User: The target is the immunity protein Imm1 from Pseudonocardiaceae.

Target sequence: MGDIRIRSWHGQKADSEVVEGASESQLRDAIDALDNKVTTEVTVDQADGSYLSIGGGAGRYHVSYGNSEDEYFTLQDESRSGGEEKLVTGGQLGVFDAASVVGKSLAVRAAATFLESGRLDDSLTWKES

Starting minibinder: MEFKYKDYIFELDRFIIFDGRKFYRAFGIPIGSDDKYLAFVTKDKDGKPKELYFNNFVKIDLN

Co-folded model of the target and the binder:
């Protein structure tokens, strides 16, 4: 059982929407709203303090996981290699390794599994930081 | 966790690892306002706020 937060940014000012006990359909709609410009953060929060955060949008996403034991993981796309990509996450332009920028289908899979189970999808590749 | 600095209350919600360092994502809230502005905070060894990155990421040393 997880909550979703969707954040939009005007400069550094954040506006948030919260969906408590969100469905997978609501999660997909939230990820669809990410535009790599104004709406640049969707988070899924679990009661144990763990969270999964999706940034970017418009076909390119950064997915990270954190928990109360200070473990931090980032979703990887093994088919990407070399270089860096710029992506807006949480209202801030960032520079990311290309392998840590994924397409929508991987972002949705990772987020749906975390929403449903509170766990990382072990069929996907995660990099610990 | 919250702390006050100048005319803002800073509310921390989560962390990220950036360049091998732990940063707490936070929001600066002007006193008397509902508006939230992006900030990042680091903590010292005692868990107290040490660095504040706010207002287009201007670094403010809280010590």
């Amino acid at each position: 059982m997880g909550d979703i937060r969707i954040r939009s940014w005007h400069g550094q000012k954040a506006d948030s929407e919260v969906v408590e006990g969100a469905s997978e359909s609501q999660l997909r709609d939230a990820i669809d709203a990410l535009d790599n410009k104004v709406t640049t953060e969707v988070t899924v929060d679990q009661a144990d303090g763990s969270y999964l955060s999706i940034g970017g949008g418009a076909g390119r996403y950064h997915v990270s996981y954190g928990n109360s034991e200070d473990e931090y993981f980032t979703l990887q796309d093994e088919s990407r290699s070399g270089g860096e990509e710029k992506l807006v996450t949480g209202g801030q332009l960032g520079v990311f390794d290309a392998a840590s920028v994924v397409g929508k289908s991987l972002a949705v899979r990772a987020a749906a599994t975390f929403l449903e189970s509170g766990r990382l999808d072990d069929s996907l590749t995660w990099k610990e930081s | 966790m919250e702390f006050k600095y100048k005319d803002y209350i800073f509310e921390l919600d989560r962390f990220i690892i950036f360049d091998g360092r732990k940063f707490y994502r936070a929001f600066g809230i002007p006193i008397g306002s509902d508006d939230k502005y992006l900030a990042f905070v680091t903590k010292d060894k005692d868990g107290k706020p040490k660095e504040l990155y706010f207002n287009n990421f201007v670094k403010i040393d809280l010590n």

All structures and binding outcomes here are computed from models of the complex, not measured.

What does the binder mutation K22Y do?

Advisor: The mutant is predicted to bind better and becomes the baseline. Lys22 forms a salt bridge with the target's Asp70, whereas tyrosine finds no lasting partner. Elsewhere, binder Phe18 gains packing against the target's Gln92 and Leu93, so any benefit may be indirect.

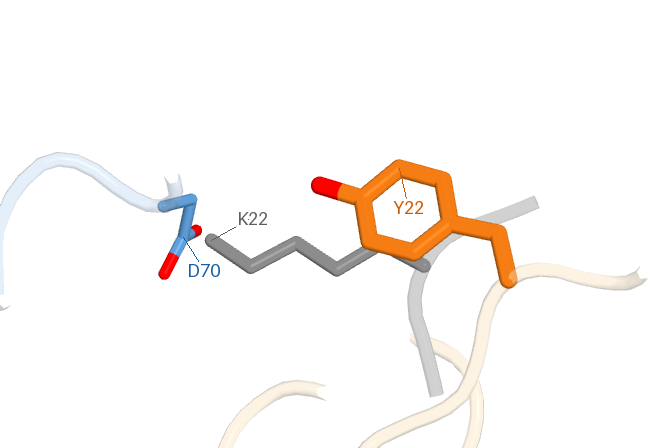
K22Y near the target's Asp70, with the old side chain gray, the new one orange and target residues blue. Dashes in these pictures mark polar contacts in a single prediction; a bond that most other predictions lack is treated as absent in the text.

User: What about V58L?

Advisor: Predicted binding is worse. Neither valine nor leucine makes steady contact with the target from this strand. Binder Asp19 loses its hydrogen bond to the backbone of target Val95, but the contacts do not show why.

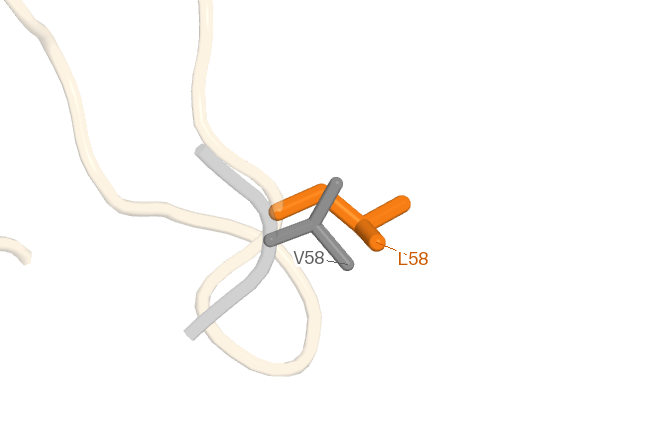
V58L, with no target residue close enough to draw.

User: And F27D together with L38M?

Advisor: This mutant is predicted to bind far worse, and no reliable bound arrangement emerges. In the baseline, Phe27 packs against the target's Arg7 and Ala14, while Leu38 lies against its Gly91 and Gln92 and pairs backbones with its Gln12. Disturbing these packing side chains is a plausible cause, though their effects cannot be separated here.

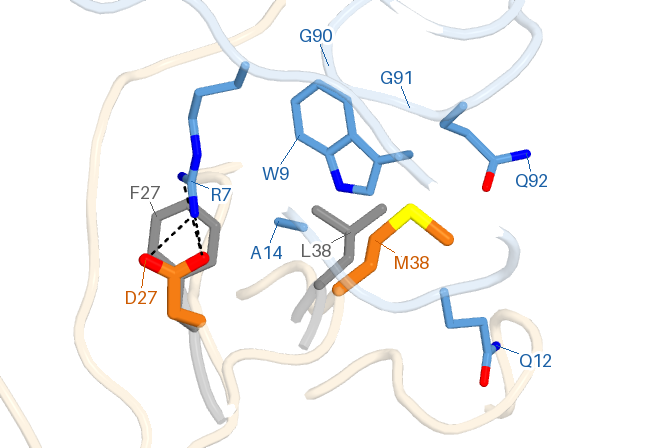
F27D and L38M near the target's Arg7, Trp9, Gln12, Ala14 and Gln92.

User: How does D19Q fare?

Advisor: It is predicted to bind better and is carried forward. Glutamine in this loop keeps aspartate's hydrogen bond to the backbone of target Val95, though not its packing on Gly94. Binder Asn56 also gains a backbone hydrogen bond to target Gln12. A neutral amide may suit this stretch of backbone better than a negative charge.

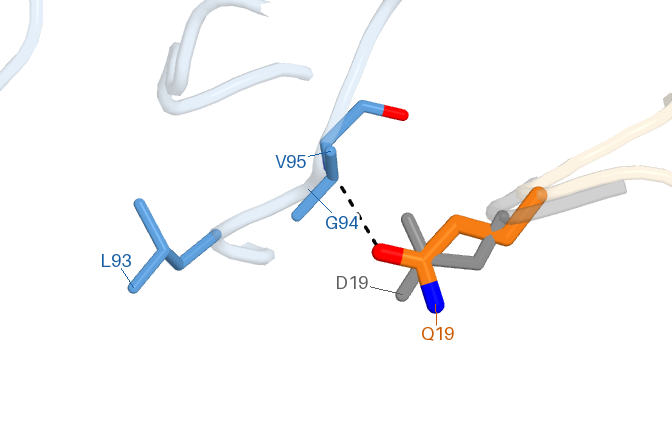
D19Q beside the target's Leu93, Gly94 and Val95.

User: What happens with N56G and D61K?

Advisor: The pair is predicted to bind worse. Asn56, in a loop, packs and hydrogen-bonds with the target's Gln12, and glycine keeps none of that. Position 61 stays clear of the target with either charge. The lost Gln12 contacts are the likelier explanation, although neither mutation is tested alone.

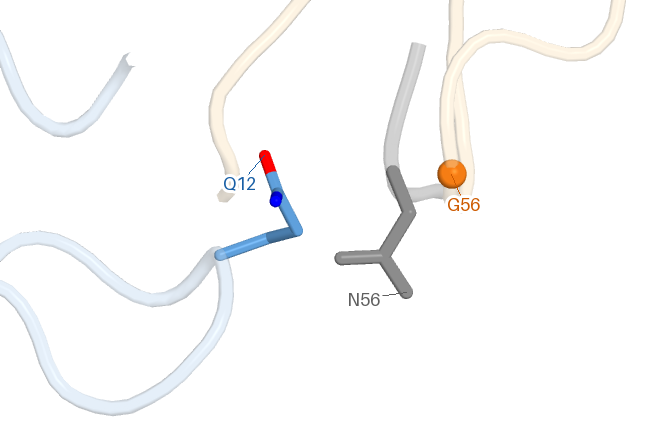
N56G beside the target's Gln12.

User: Does N63Q change anything?

Advisor: Predicted binding is about the same, so the baseline keeps Asn63. Neither amide engages the target from the end of the chain.

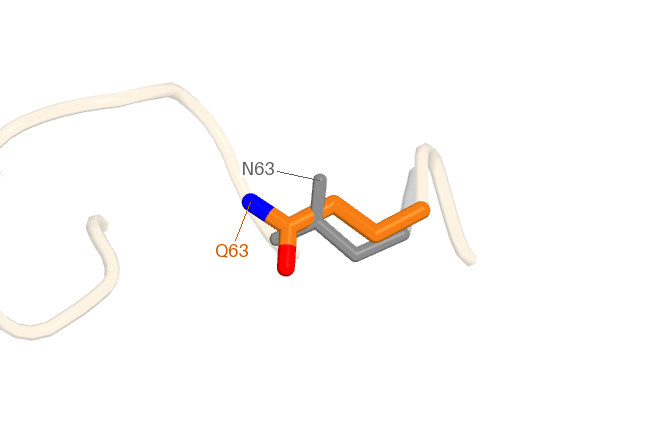
N63Q, with no target residue close enough to draw.

User: What about K36M with L38F?

Advisor: The mutant is predicted to bind far worse, with no dependable placement on the target. Baseline Lys36 pairs backbones with the target's Ala14. Leu38 does likewise with Gln12 and fits against the target's Trp9, Gly91 and Gln92. A bulky ring might not fit there, but the methionine could also contribute.

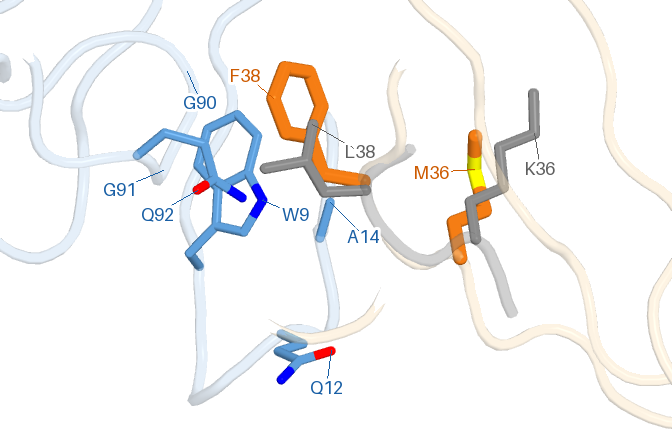
K36M and L38F near the target's Trp9, Gln12, Ala14 and Gln92.

User: And R21K with Y22K?

Advisor: Together they are predicted to bind better, and both enter the baseline. Position 21 has no steady target contact before or after. Tyr22 only grazes the target's Ser129, and the restored lysine does not recover its salt bridge. Binder Tyr24 gains packing on target Asp70, which may help. Since swaps in both directions at position 22 accompany gains, neither residue is clearly preferable.

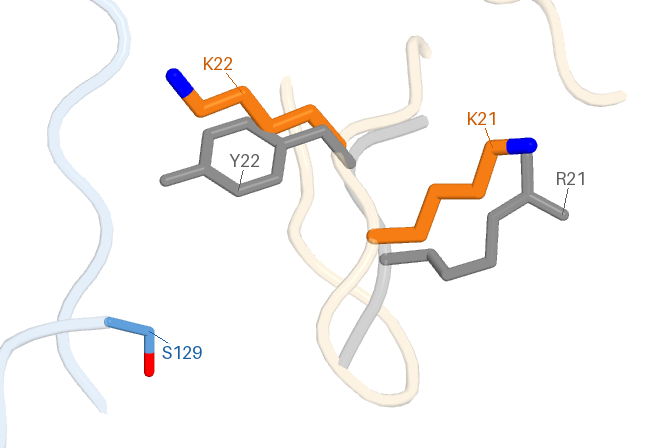
R21K and Y22K, with the target's Ser129.

User: How do F15L and K36R do together?

Advisor: Predicted binding is essentially unchanged, and neither is kept. Leucine retains Phe15's backbone hydrogen bond to the target's Tyr51 and its packing on Asp70, but loses touch with Tyr72. Arginine preserves Lys36's backbone pairing with target Ala14, which needs no particular side chain atom. Both swaps seem tolerated, at least in combination.

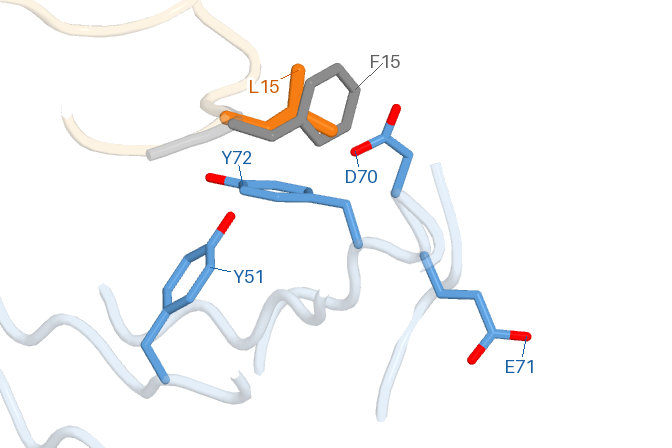
F15L near the target's Tyr51, Asp70, Glu71 and Tyr72.

User: What does I16P do?

Advisor: It is predicted to bind far worse. Proline still packs on the target's Tyr72, as isoleucine does, but neighboring binder Phe15 loses its backbone hydrogen bond to Tyr51 and its packing on Asp70. Proline lacks a backbone NH and restricts the chain's angles, so it probably distorts this strand.

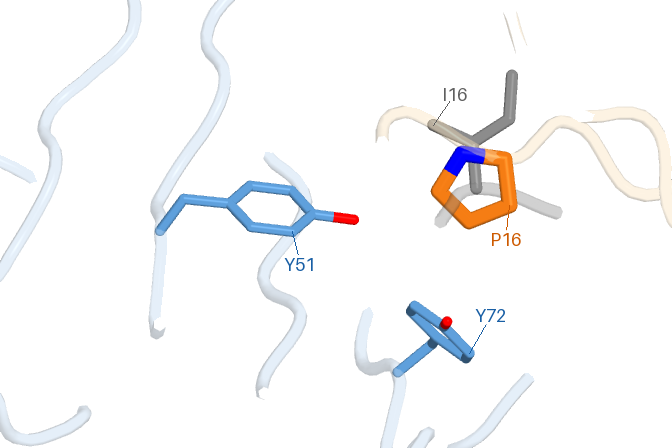
I16P beside the target's Tyr51 and Tyr72.

User: And I17K, next along the strand?

Advisor: The prediction is for worse binding. Lysine keeps isoleucine's packing on the target's Tyr72 and Ser129 and adds a hydrogen bond to the Ser129 backbone. However, binder Phe18 comes off the target's Gln92 and Gly94, and binder Tyr24 loses its hydrogen bond to Asp70. Branched, hydrophobic isoleucine may hold the strand in better position.

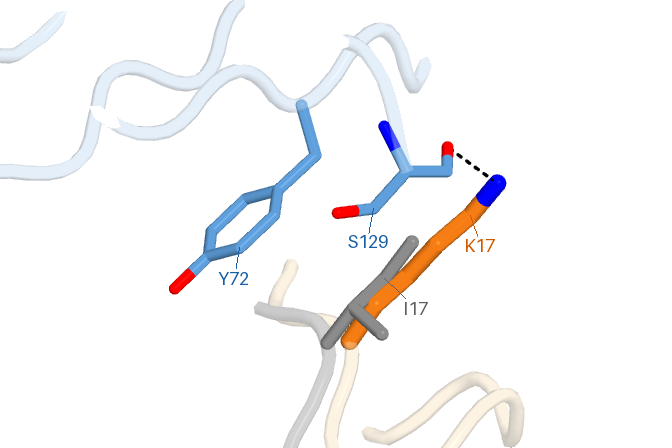
I17K beside the target's Tyr72 and Ser129.

User: What about R14Y?

Advisor: This mutant is predicted to bind far worse. Arg14 packs on the target's Thr43 and Tyr51 and forms a salt bridge with Asp45, despite lying near the positive Arg7. Tyrosine keeps that packing and hydrogen-bonds to the target's Glu41 and Ser53, but cannot form the salt bridge. The same Phe18 and Tyr24 contacts disappear as with I17K. The charge pair appears to be worth more than the new hydrogen bonds.

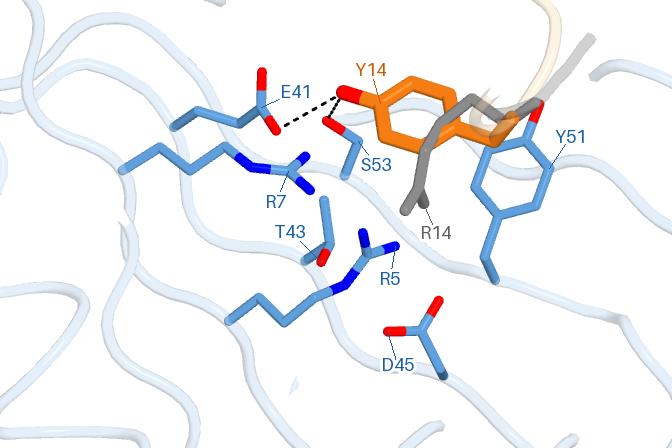
R14Y among the target's Arg7, Glu41, Thr43, Asp45, Tyr51 and Ser53.

User: How does F27A fare?

Advisor: It is predicted to bind far worse, with no convincing bound position. The Phe27 ring rests on the target's Arg7, Trp9 and Ala14, a surface that alanine is presumably too small to cover. This single mutation shows that losing the ring is enough to undo the modeled complex, which may also account for the F27D and L38M result.

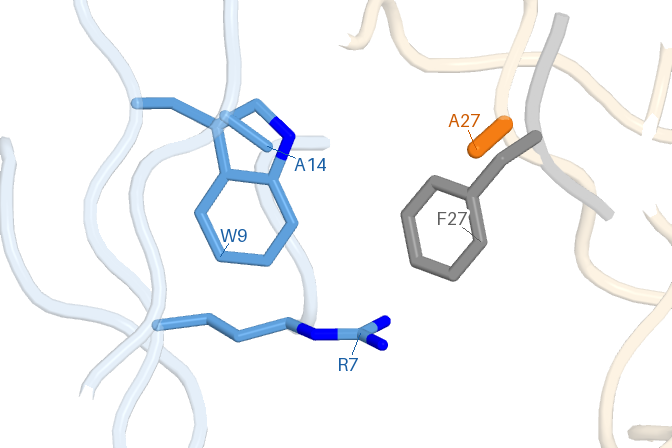
F27A facing the target's Arg7, Trp9 and Ala14.

User: And R25Q?

Advisor: Binding is predicted to be worse. Glutamine removes a positive charge near the target's Arg7, but reduces the salt bridge with its Glu41 to a hydrogen bond. Binder Arg14 then switches from Asp45 to Glu41. The two arginines probably serve best when each has its own acidic partner.

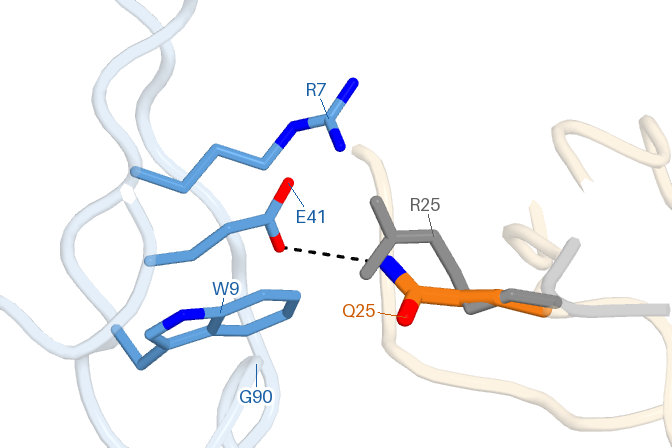
R25Q near the target's Arg7, Trp9, Glu41 and Gly90.

User: What happens with F15V?

Advisor: The mutant is predicted to bind far worse. Valine keeps the backbone hydrogen bond to the target's Tyr51 and the packing on Asp70, but misses Tyr72. Leucine misses it too with little apparent cost, so that alone is an unlikely explanation. Here binder Arg14 also loses Asp45, and Phe18 loses Gln92 and Gly94, suggesting that the shorter, beta-branched valine shifts how the strand sits.

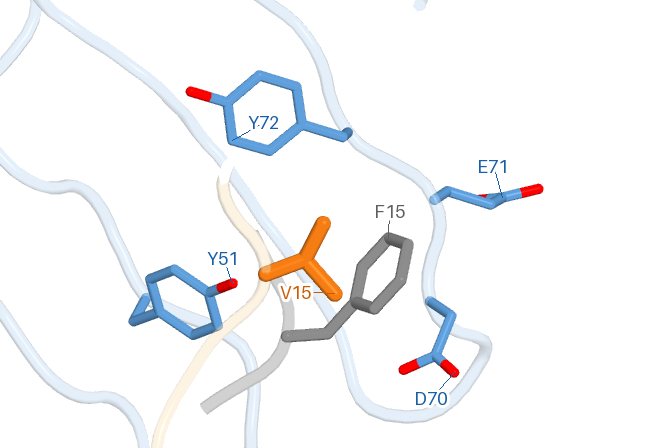
F15V near the target's Tyr51, Asp70, Glu71 and Tyr72.

User: What about L52I?

Advisor: It is predicted to bind better and becomes the baseline. Neither residue makes steady contact with the target from this strand, and binder Tyr24 actually loses its packing on Asp70. Isoleucine generally favors strands and might steady the fold, but the contacts leave the gain unexplained.

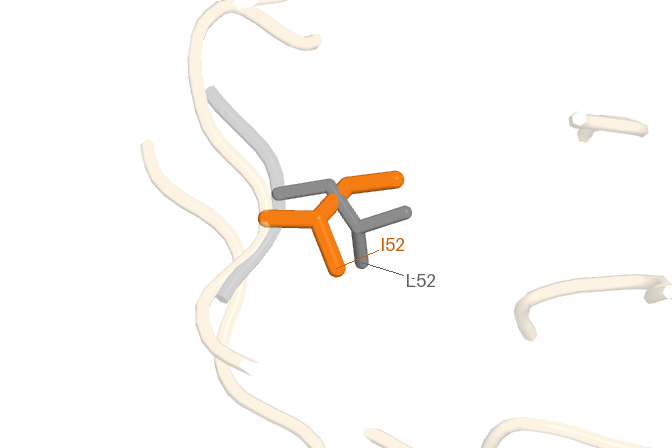
L52I, with no target residue close enough to draw.

User: Which design is best overall?

Advisor: The L52I mutant, which also carries D19Q and R21K, with position 22 back to its original lysine. It is predicted to bind far better than the starting design, and its interface is modeled with confidence.

Final sequence: MEFKYKDYIFELDRFIIFQGKKFYRAFGIPIGSDDKYLAFVTKDKDGKPKEIYFNNFVKIDLN

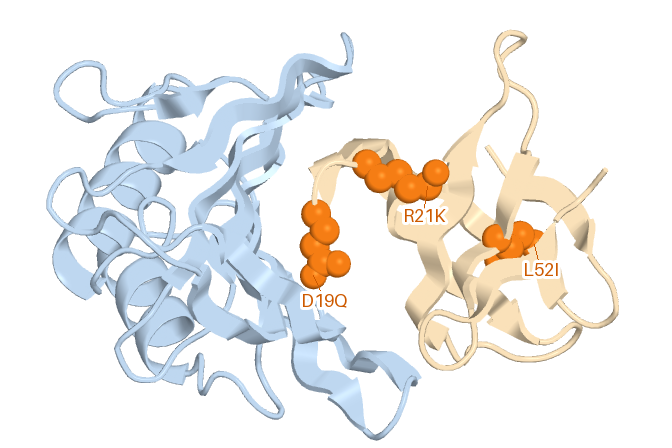
The final complex, with the target pale blue, the binder pale orange and side chains that differ from the start as orange spheres.

User: What does this target want from a binder?

Advisor: The predictions favor an undistorted binder strand from Arg14 to Phe18. It needs phenylalanine, or perhaps leucine, at position 15, bonded through its backbone to the target's Tyr51, and hydrophobic residues at 16 and 17 against Tyr72. Arginines at binder positions 14 and 25 pair with the target's Asp45 and Glu41, and appear worth keeping despite its nearby Arg7. Position 27 favors a large ring against that same Arg7, while glutamine at 19 suits the target's Val95 backbone.

Binder Lys36 and Leu38 pair backbones with the target's Ala14 and Gln12, with Leu38 also packing on Trp9 and Gln92, and binder Asn56 adds hydrogen bonds to Gln12. Keeping Leu38 and Asn56 looks prudent, though they are only changed in double mutants.

The predictions argue against tyrosine at 14, valine at 15, proline at 16, lysine at 17, glutamine at 25 and small side chains at 27, even when the swap adds a hydrogen bond or relieves a like charge.